# Minibinder mutations against a DUF721 domain-containing protein

The target is a DUF721 domain-containing protein from Candidatus Marinimicrobia.

Target sequence: MMKSIKGPLTALLTRLTGPRALIEHEAFHKWREVVGEKIAAVTEPEKIVSGVLYVRVRDHVWRNELMMMSGELVERYRSLMGETVVKKIKFI

Starting binder: SNLTNEEIAEKYAKEFSKAVEKYPNDEKKRHAALKKVVERLVEALKPKKNKGIKVAVILTFFDSVPKDQQEEAGLVLIEVLEEEGKELFQ

A model of the two together, with the target as the first chain:
């Protein structure tokens, strides 16, 4: 009763998808937290390949600013997720 | 024409909340309506290739539902995923 239903839901999702998808989903789910609402509204994470998070930028005005921020964004991921699941961010 | 992943999650969370509000006293109709909302979310996710994205949208949907509705949302999600999850994540 006191425990959140989110625990059982997450366990089911892990069973259905395996551990790699769990790592990816956490990174994608945290994207808004990492960049804030304004940037999240014009971006969308697409995939992680070998620790590189690929993020589509819908508003090209933001692309250069986000590229300059990428090191800081990686550090924010480390702070939120602990280990270096996201080692680099590329904007596409 | 295409919604972002976050827009998908938020759209279906709003539809979920509206269905809860529509049937406050009719648990059978509420459950059927909520199940249909979650089934539509699952259907919208099927074209996506990345399993991590599908999981992320499902969890963002859950977190976007009002807190007092999240237990019911989680139960309906589990029900639908037990039925359709293998196909969704194939």
């Amino acid at each position: 009763m006191m425990k959140s239903i989110k625990g059982p839901l997450t366990a089911l999702l892990t069973r259905l998808t395996g551990p790699r998808a769990l790592i990816e989903h956490e990174a994608f789910h945290k994207w808004r937290e990492v960049v804030g609402e304004k940037i999240a509204a014009v971006t969308e994470p697409e995939k992680i390949v070998s620790g590189v998070l690929y993020v589509r930028v819908r508003d090209h005005v933001w692309r250069n600013e986000l590229m300059m921020m990428s090191g800081e964004l990686v550090e924010r991921y480390r702070s939120l997720m602990g280990e270096t699941v996201v080692k680099k961010i590329k904007f596409i | 024409s295409n919604l972002t992943n976050e827009e998908i999650a938020e759209k279906y969370a709003k539809e979920f909340s509206k269905a809860v509000e529509k049937y406050p006293n009719d648990e059978k109709k509420r459950h059927a309506a909520l199940k249909k909302v979650v089934e539509r979310l699952v259907e919208a996710l099927k074209p996506k290739k990345n399993k991590g994205i599908k999981v992320a949208v499902i969890l963002t949907f859950f977190d976007s539902v009002p807190k007092d509705q999240q237990e019911e949302a989680g139960l309906v999600l589990i029900e639908v995923l037990e039925e359709e999850g293998k196909e969704l994540f194939q």

All structures and effects on binding here are computed predictions, not measurements.

## Binder helices 3 and 4

Round 1 mutated the binder's Gly52 to Lys, Ala56 to Ile and Phe62 to Ile, and was computed to be highly unfavorable. In the parent, Gly52 and Ala56 faced the target's His25 and Phe28, while Phe62 covered its Ile5, Lys6 and Leu9. The mutant could not be placed reliably, leaving the cause uncertain.

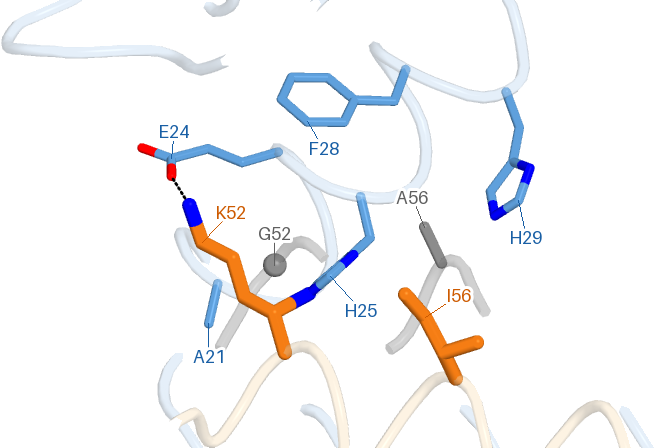
Gly52 to Lys and Ala56 to Ile near target Glu24, His25 and Phe28, with old side chains gray, new ones orange and target residues blue. Dashes in these pictures mark polar contacts in a single prediction; the text follows the consensus of the predictions, so the two can differ.

Round 2, with Leu75 to Ile, Leu81 to Trp and Lys86 to Gln, was expected to give a much weaker binder. Again no dependable complex emerged. Leu81 had rested against the target's Leu12 and Leu13, where a bulky indole may not fit.

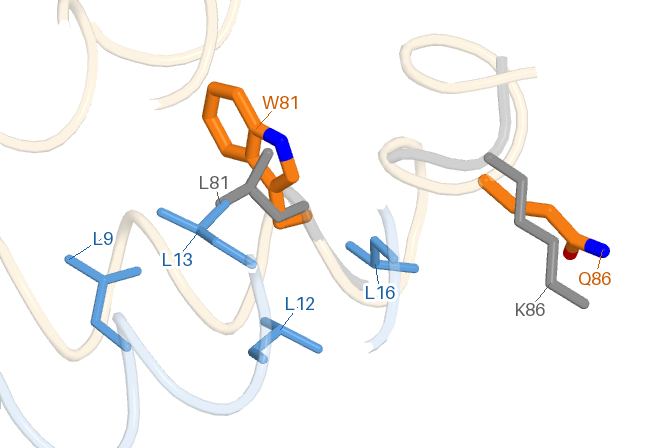
Leu81 to Trp and Lys86 to Gln beside target Leu12, Leu13 and Leu16.

Asn50 to His, Leu75 to Met and Ile78 to Trp were predicted to be harmful in round 3. His50 leaned on the target's Lys47, but Met75 only grazed its Ile5. Ile78 had nestled among target Ile5, Pro8, Leu9 and Leu12, whereas Trp kept just Pro8 and Leu12, suggesting a poorer fit.

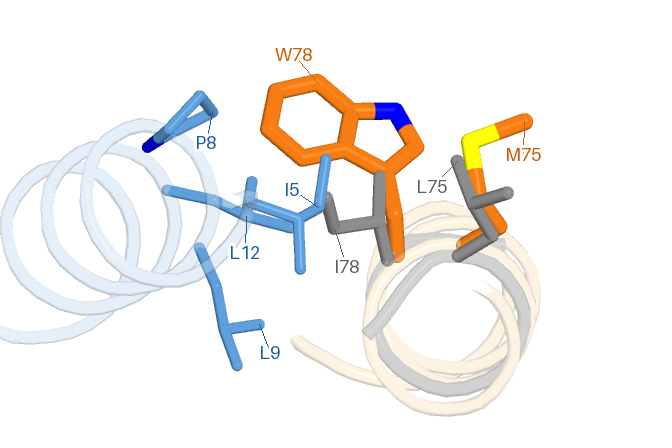
Ile78 to Trp and Leu75 to Met with target Ile5, Pro8, Leu9 and Leu12.

Round 4 combined Glu71 to Ile, Ile78 to Trp and Glu82 to Ile, and was computed to be very unfavorable. Besides enlarging position 78 again, it removed the acid that had paired with the target's Arg15. The model was too uncertain to show new contacts. The starting design remained the parent.

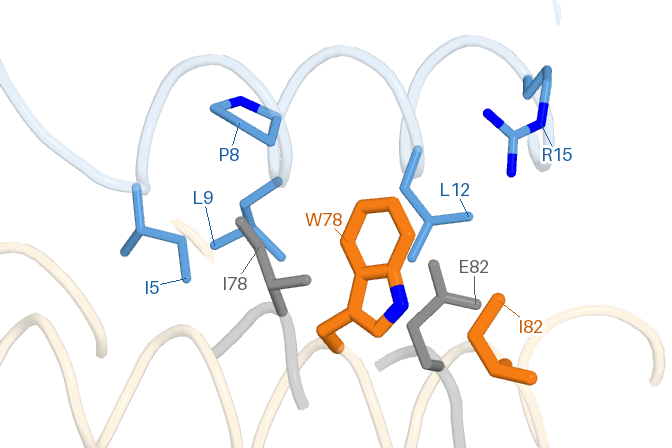
Ile78 to Trp and Glu82 to Ile near target Pro8, Leu12 and Arg15.

## The surface around target His25 and Phe28

In round 5, Asn50 to Asp and Ala56 to Phe were expected to make a much stronger binder, which became the parent. Phe56 kept alanine's contacts with the target's His25 and Phe28 and added His29, plausibly because a broad ring suits this aromatic patch. Asp50, in a loop, settled against target Lys47, though close to the like charge of target Glu24. The two mutations were not tried separately.

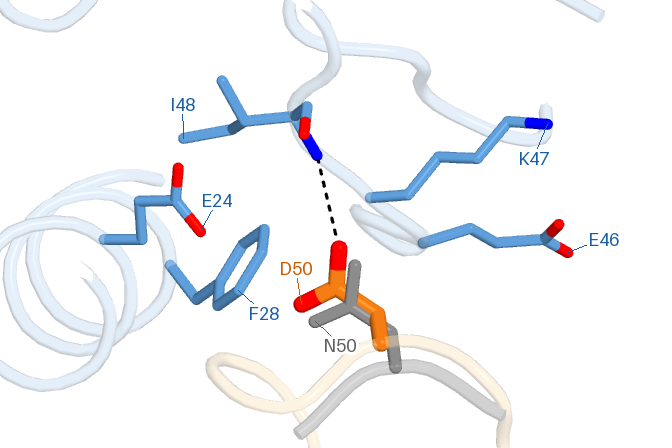
Asn50 to Asp among target Glu24, Phe28, Glu46 and Lys47.

Gly52 to Ala, Leu77 to Val and Lys86 to Trp, in round 6, were predicted to be harmless but no improvement, and were not kept. Ala52 closed up against the target's Ala21, Glu24, His25 and Phe28, Val77 still reached its Leu9, and Trp86 lay on its Leu16. Losses elsewhere, including the salt bridge from binder Glu82 to target Arg15, may have offset the added packing.

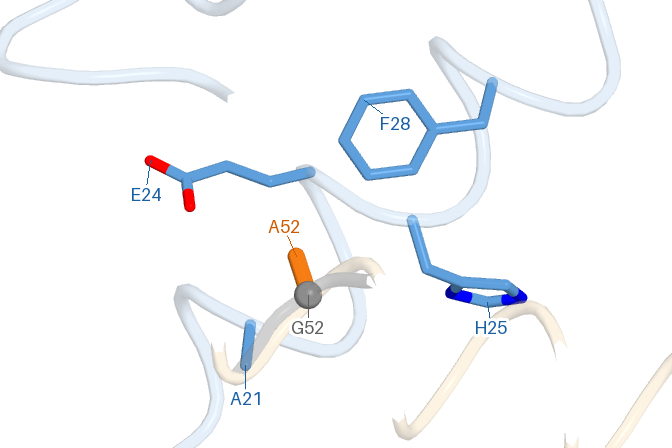
Gly52 to Ala facing target Ala21, Glu24, His25 and Phe28.

## The target's first helix and the interface margins

Round 7 introduced Glu6 to Asp, Phe62 to Val and Gly74 to Met, a set computed to be strongly unfavorable. Asp6 preserved the salt bridge to the target's Arg32. Val62 only brushed target Leu9, and Met74 took over the former Phe62 contacts with target Ile5, Lys6 and Leu9. Binder Ile78 also lost target Ile5, so methionine seems a poor stand-in for the ring.

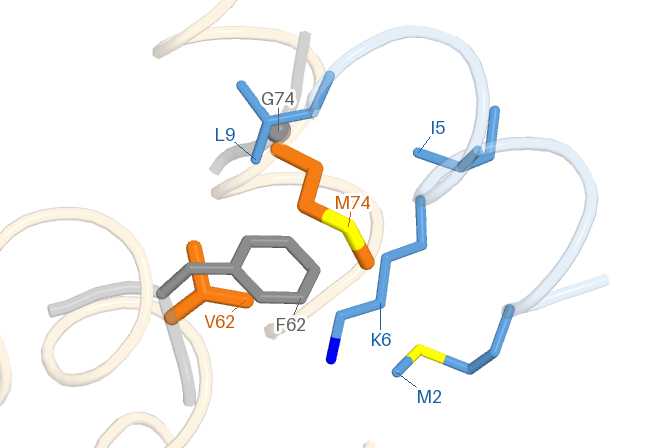
Gly74 to Met and Phe62 to Val beside target Ile5, Lys6 and Leu9.

Round 8 made Glu10 to Lys, Glu27 to Lys and Thr60 to Leu, which were predicted to be helpful and were carried into the new parent. None of these positions consistently touched the target before or after, so contacts do not explain the gain. An effect on the binder's own fold or charge is possible.

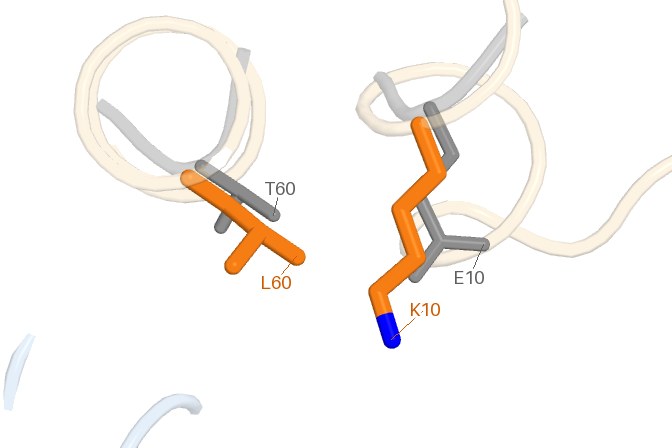
Glu10 to Lys and Thr60 to Leu, with no target residue near enough to draw.

With Val55 to Gly and Gly74 to Thr, round 9 was expected to yield a far weaker binder. Gly55 gave up valine's packing against the target's Leu22 and His25, and glycine also tends to destabilize helices. Thr74 hydrogen-bonded to the backbone of target Ile5, but binder Leu75 and Ile78 both lost that residue.

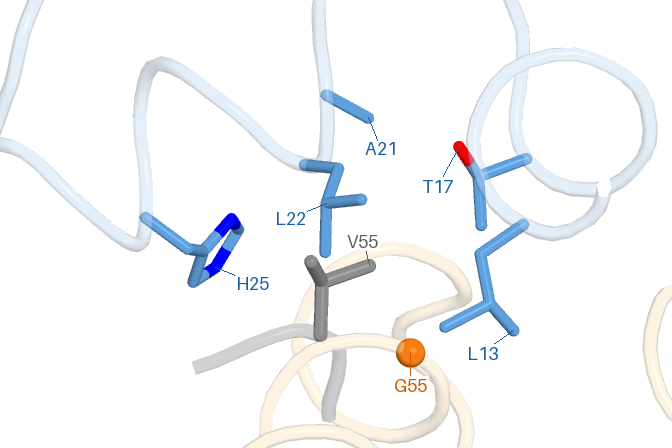
Val55 to Gly near target Leu13, Leu22 and His25.

Phe56 to Tyr, Gly74 to Ala and Phe89 to Tyr were computed to be unfavorable in round 10. Tyr56 kept the same partners as Phe, while Tyr89 retained the target's Leu16 and Thr17 but not its Leu13. Ala74 met target Ile5 as binder Leu75 and Ile78 again lost it, suggesting that even a methyl group here displaces neighboring contacts.

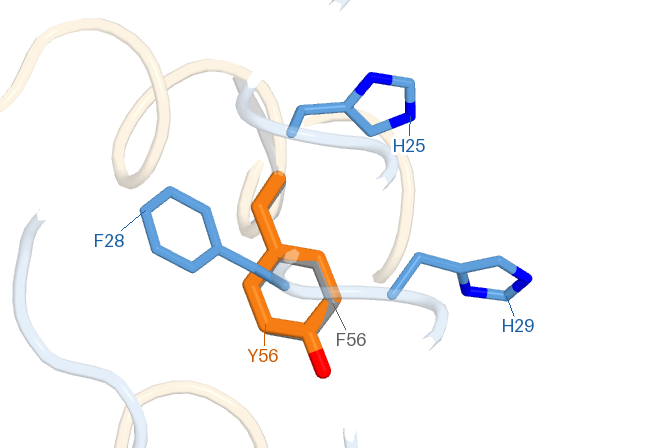
Phe56 to Tyr against target His25, Phe28 and His29.

## Target Leu12 to Glu24 and the nearby strands

Round 11, Glu82 to Gln with Phe89 to Met, was predicted to be about neutral and was not adopted. Gln82 loosened its contact with the target's Leu12. Of phenylalanine's partners, target Leu13, Leu16 and Thr17, Met89 kept only the last. This end of helix 4 appears to tolerate lighter packing.

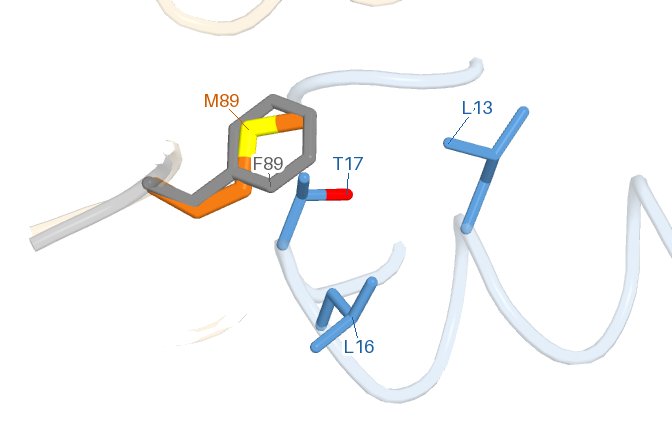
Phe89 to Met beside target Leu13, Leu16 and Thr17.

Asp50 to His, Val55 to Gln and Phe62 to Val were predicted to be very harmful in round 12. His50 lay against the target's Glu46 and Lys47. Gln55 traded target Leu22 and His25 for Leu13, Ala21 and a hydrogen bond to Thr17. Val62 hardly reached target Lys6 and Leu9, so the new contacts apparently failed to make up for lost hydrophobic packing.

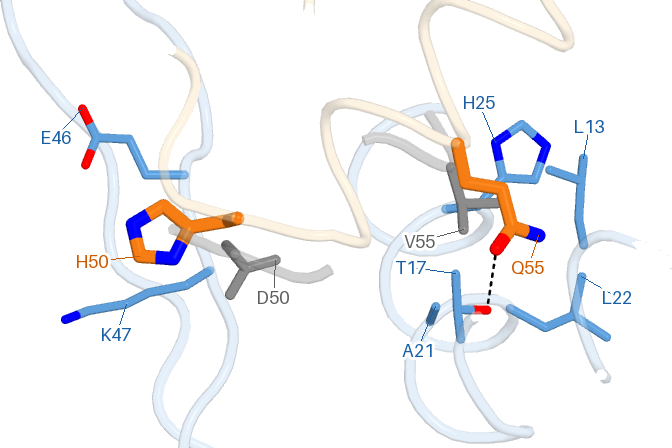
Val55 to Gln and Asp50 to His with target Thr17, Leu22, His25 and Lys47.

Round 13 brought Thr4 to His, Gly52 to Tyr and Phe89 to Gln, and a much weaker binder was expected. Tyr52 lay on the target's Arg20 and Ala21, and Gln89 hydrogen-bonded to the backbone of its Leu16. Binder positions 4 and 5 both lost target Glu44, perhaps because the binder shifted to accommodate tyrosine.

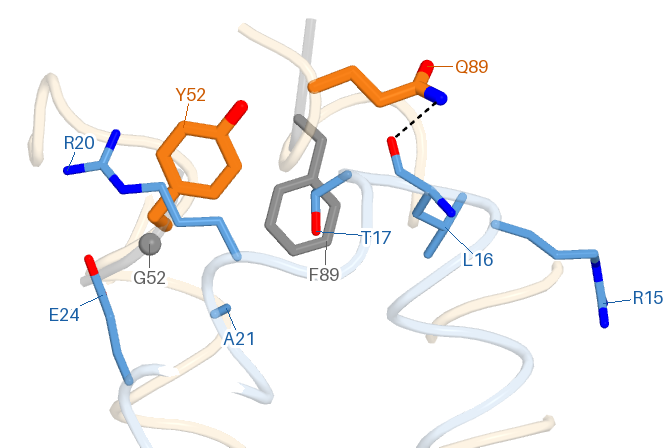
Gly52 to Tyr and Phe89 to Gln near target Leu16, Arg20 and Ala21, with the old binder overlaid on the new pose.

In round 14, Gly52 to Asp and Ile53 to Thr were computed to be highly unfavorable. Asp52 touched the target's Ala21 but put a negative charge beside its Glu24. The smaller, more polar Thr53 lost isoleucine's packing on target Phe28 and Glu46, and contacts with target Glu44 dwindled too.

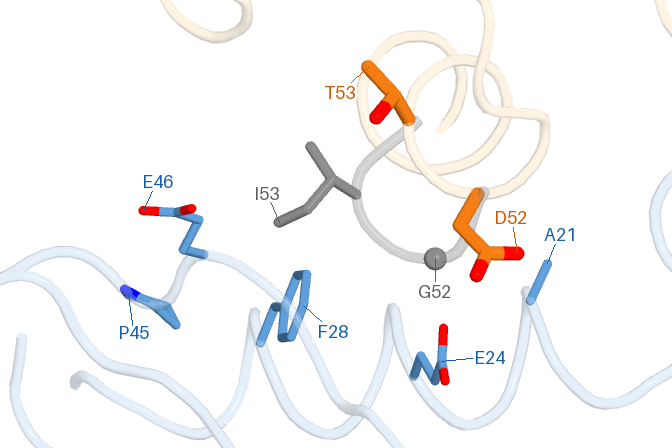
Gly52 to Asp and Ile53 to Thr near target Glu24, Phe28 and Glu46.

## Packing along target Ile5 to Leu16

Glu71 to Asp and Leu75 to Ile, in round 15, were predicted to be essentially harmless, and the parent was retained. Asp71 skimmed the target's Ile5 as Glu had, while Ile75 touched it more lightly than Leu. This suggests that round 2 suffered mainly from its other mutations, although its parent differed.

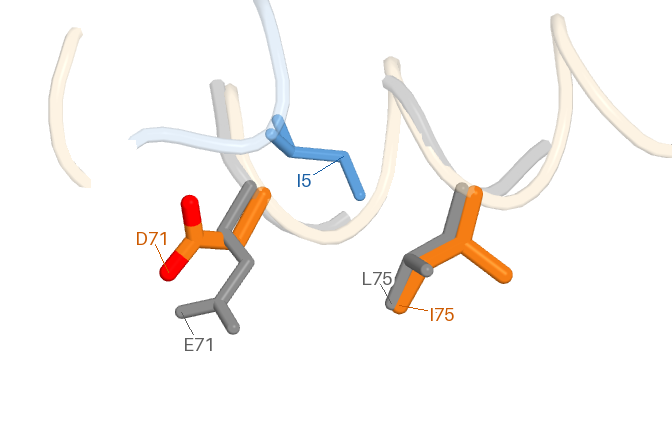
Leu75 to Ile and Glu71 to Asp beside target Ile5.

Round 16 tried Val55 to Ala, Leu59 to Ile and Gly85 to Ile, a combination expected to bind far more weakly. Ile59 kept the target's Leu9, Leu13 and His25, and Ile85 gained packing on its Leu16. Ala55 reached target Leu13 but lost Leu22 and His25, as the other replacements of Val55 had, making it a plausible contributor.

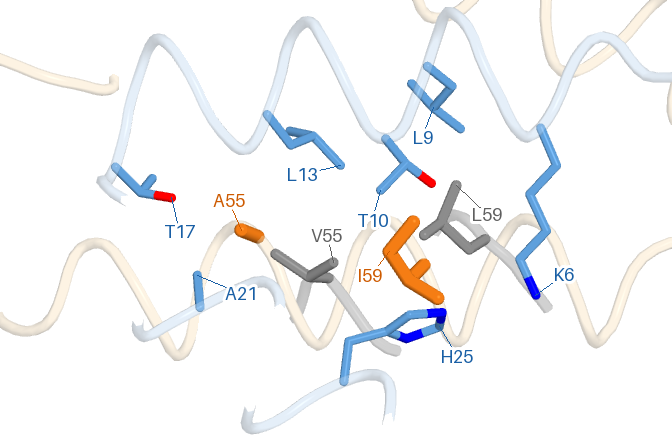
Leu59 to Ile and Val55 to Ala with target Leu9, Leu13 and His25.

Ile78 to Val, Leu81 to Thr and Glu82 to Tyr were computed to be strongly unfavorable in round 17. Val78 kept only target Leu9, losing Ile5, Pro8 and Leu12, while Thr81 and Tyr82 merely grazed target Leu12. Helix 4 probably no longer covered enough of this nonpolar surface.

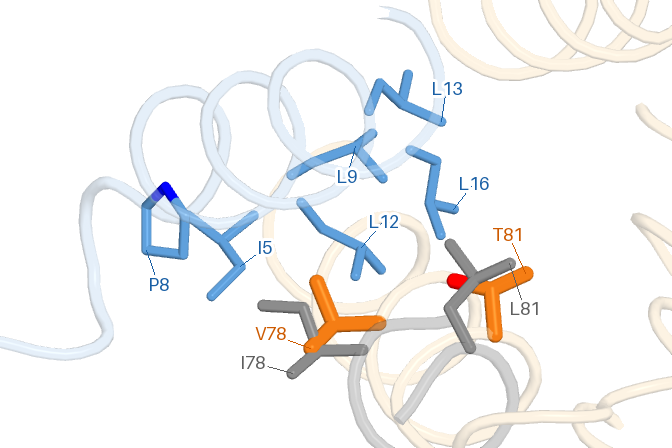
Ile78 to Val and Leu81 to Thr facing target Pro8, Leu9 and Leu12.

Round 18 mutated Asp63 to Tyr, Leu77 to Tyr and Leu81 to Met, and was predicted to be very harmful. Tyr63 still touched the target's Lys6 but could not form aspartate's salt bridge. Tyr77 stayed on target Leu9, and Met81 added target Leu16 to Leu12. The lost charge pair or crowding by Tyr77 could be responsible.

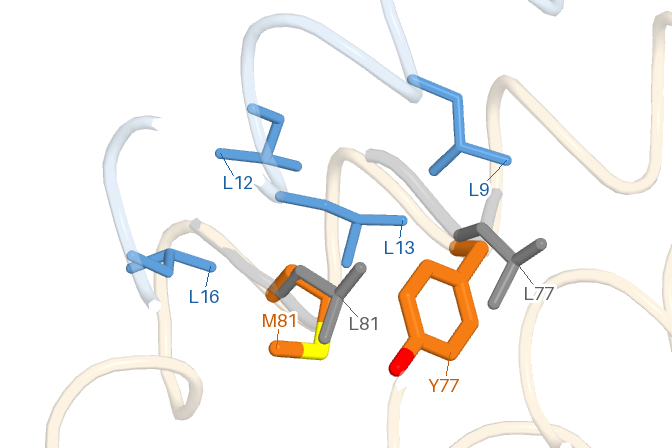
Leu81 to Met and Leu77 to Tyr beside target Leu9, Leu12 and Leu16.

## The final design and the target's preferences

The best design came from round 8 and was predicted to bind much more strongly than the start. It carried Asn50 to Asp, Ala56 to Phe, Glu10 to Lys, Glu27 to Lys and Thr60 to Leu.

Final binder: SNLTNEEIAKKYAKEFSKAVEKYPNDKKKRHAALKKVVERLVEALKPKKDKGIKVFVILLFFDSVPKDQQEEAGLVLIEVLEEEGKELFQ

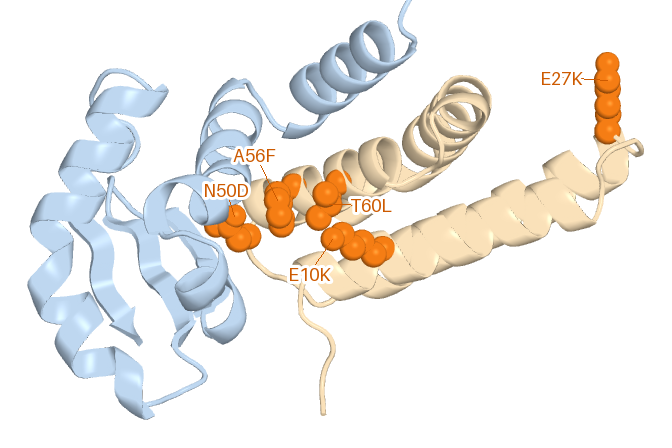
The final complex, with the target pale blue, the binder pale orange and the mutated side chains as orange spheres.

Because mutations came in groups, preferences at single positions are inferences. The predictions favored close-fitting hydrophobic side chains along the target's first helix, from Ile5 to Leu13, supplied by binder Leu59, Phe62, Ile78 and Leu81. On the target's Leu22, His25, Phe28 and His29, they favored binder Ile53, Val55 and an aromatic Phe56.

Around this core, the favored design paired binder Asp63 with target Lys6 and binder Glu6 with target Arg32. It also hydrogen-bonded binder Asn5 to target Glu44 and set binder Asp50 against target Lys47. Binder positions 71, 75, 82, 86 and 89 tolerated some substitution.

The predictions favored keeping binder position 52 as small as Gly or Ala, and position 74 as Gly. They argued against shrinking Ile53, Val55 or Phe62, making Ile78 either bulkier or smaller, and trading nonpolar packing for an isolated hydrogen bond.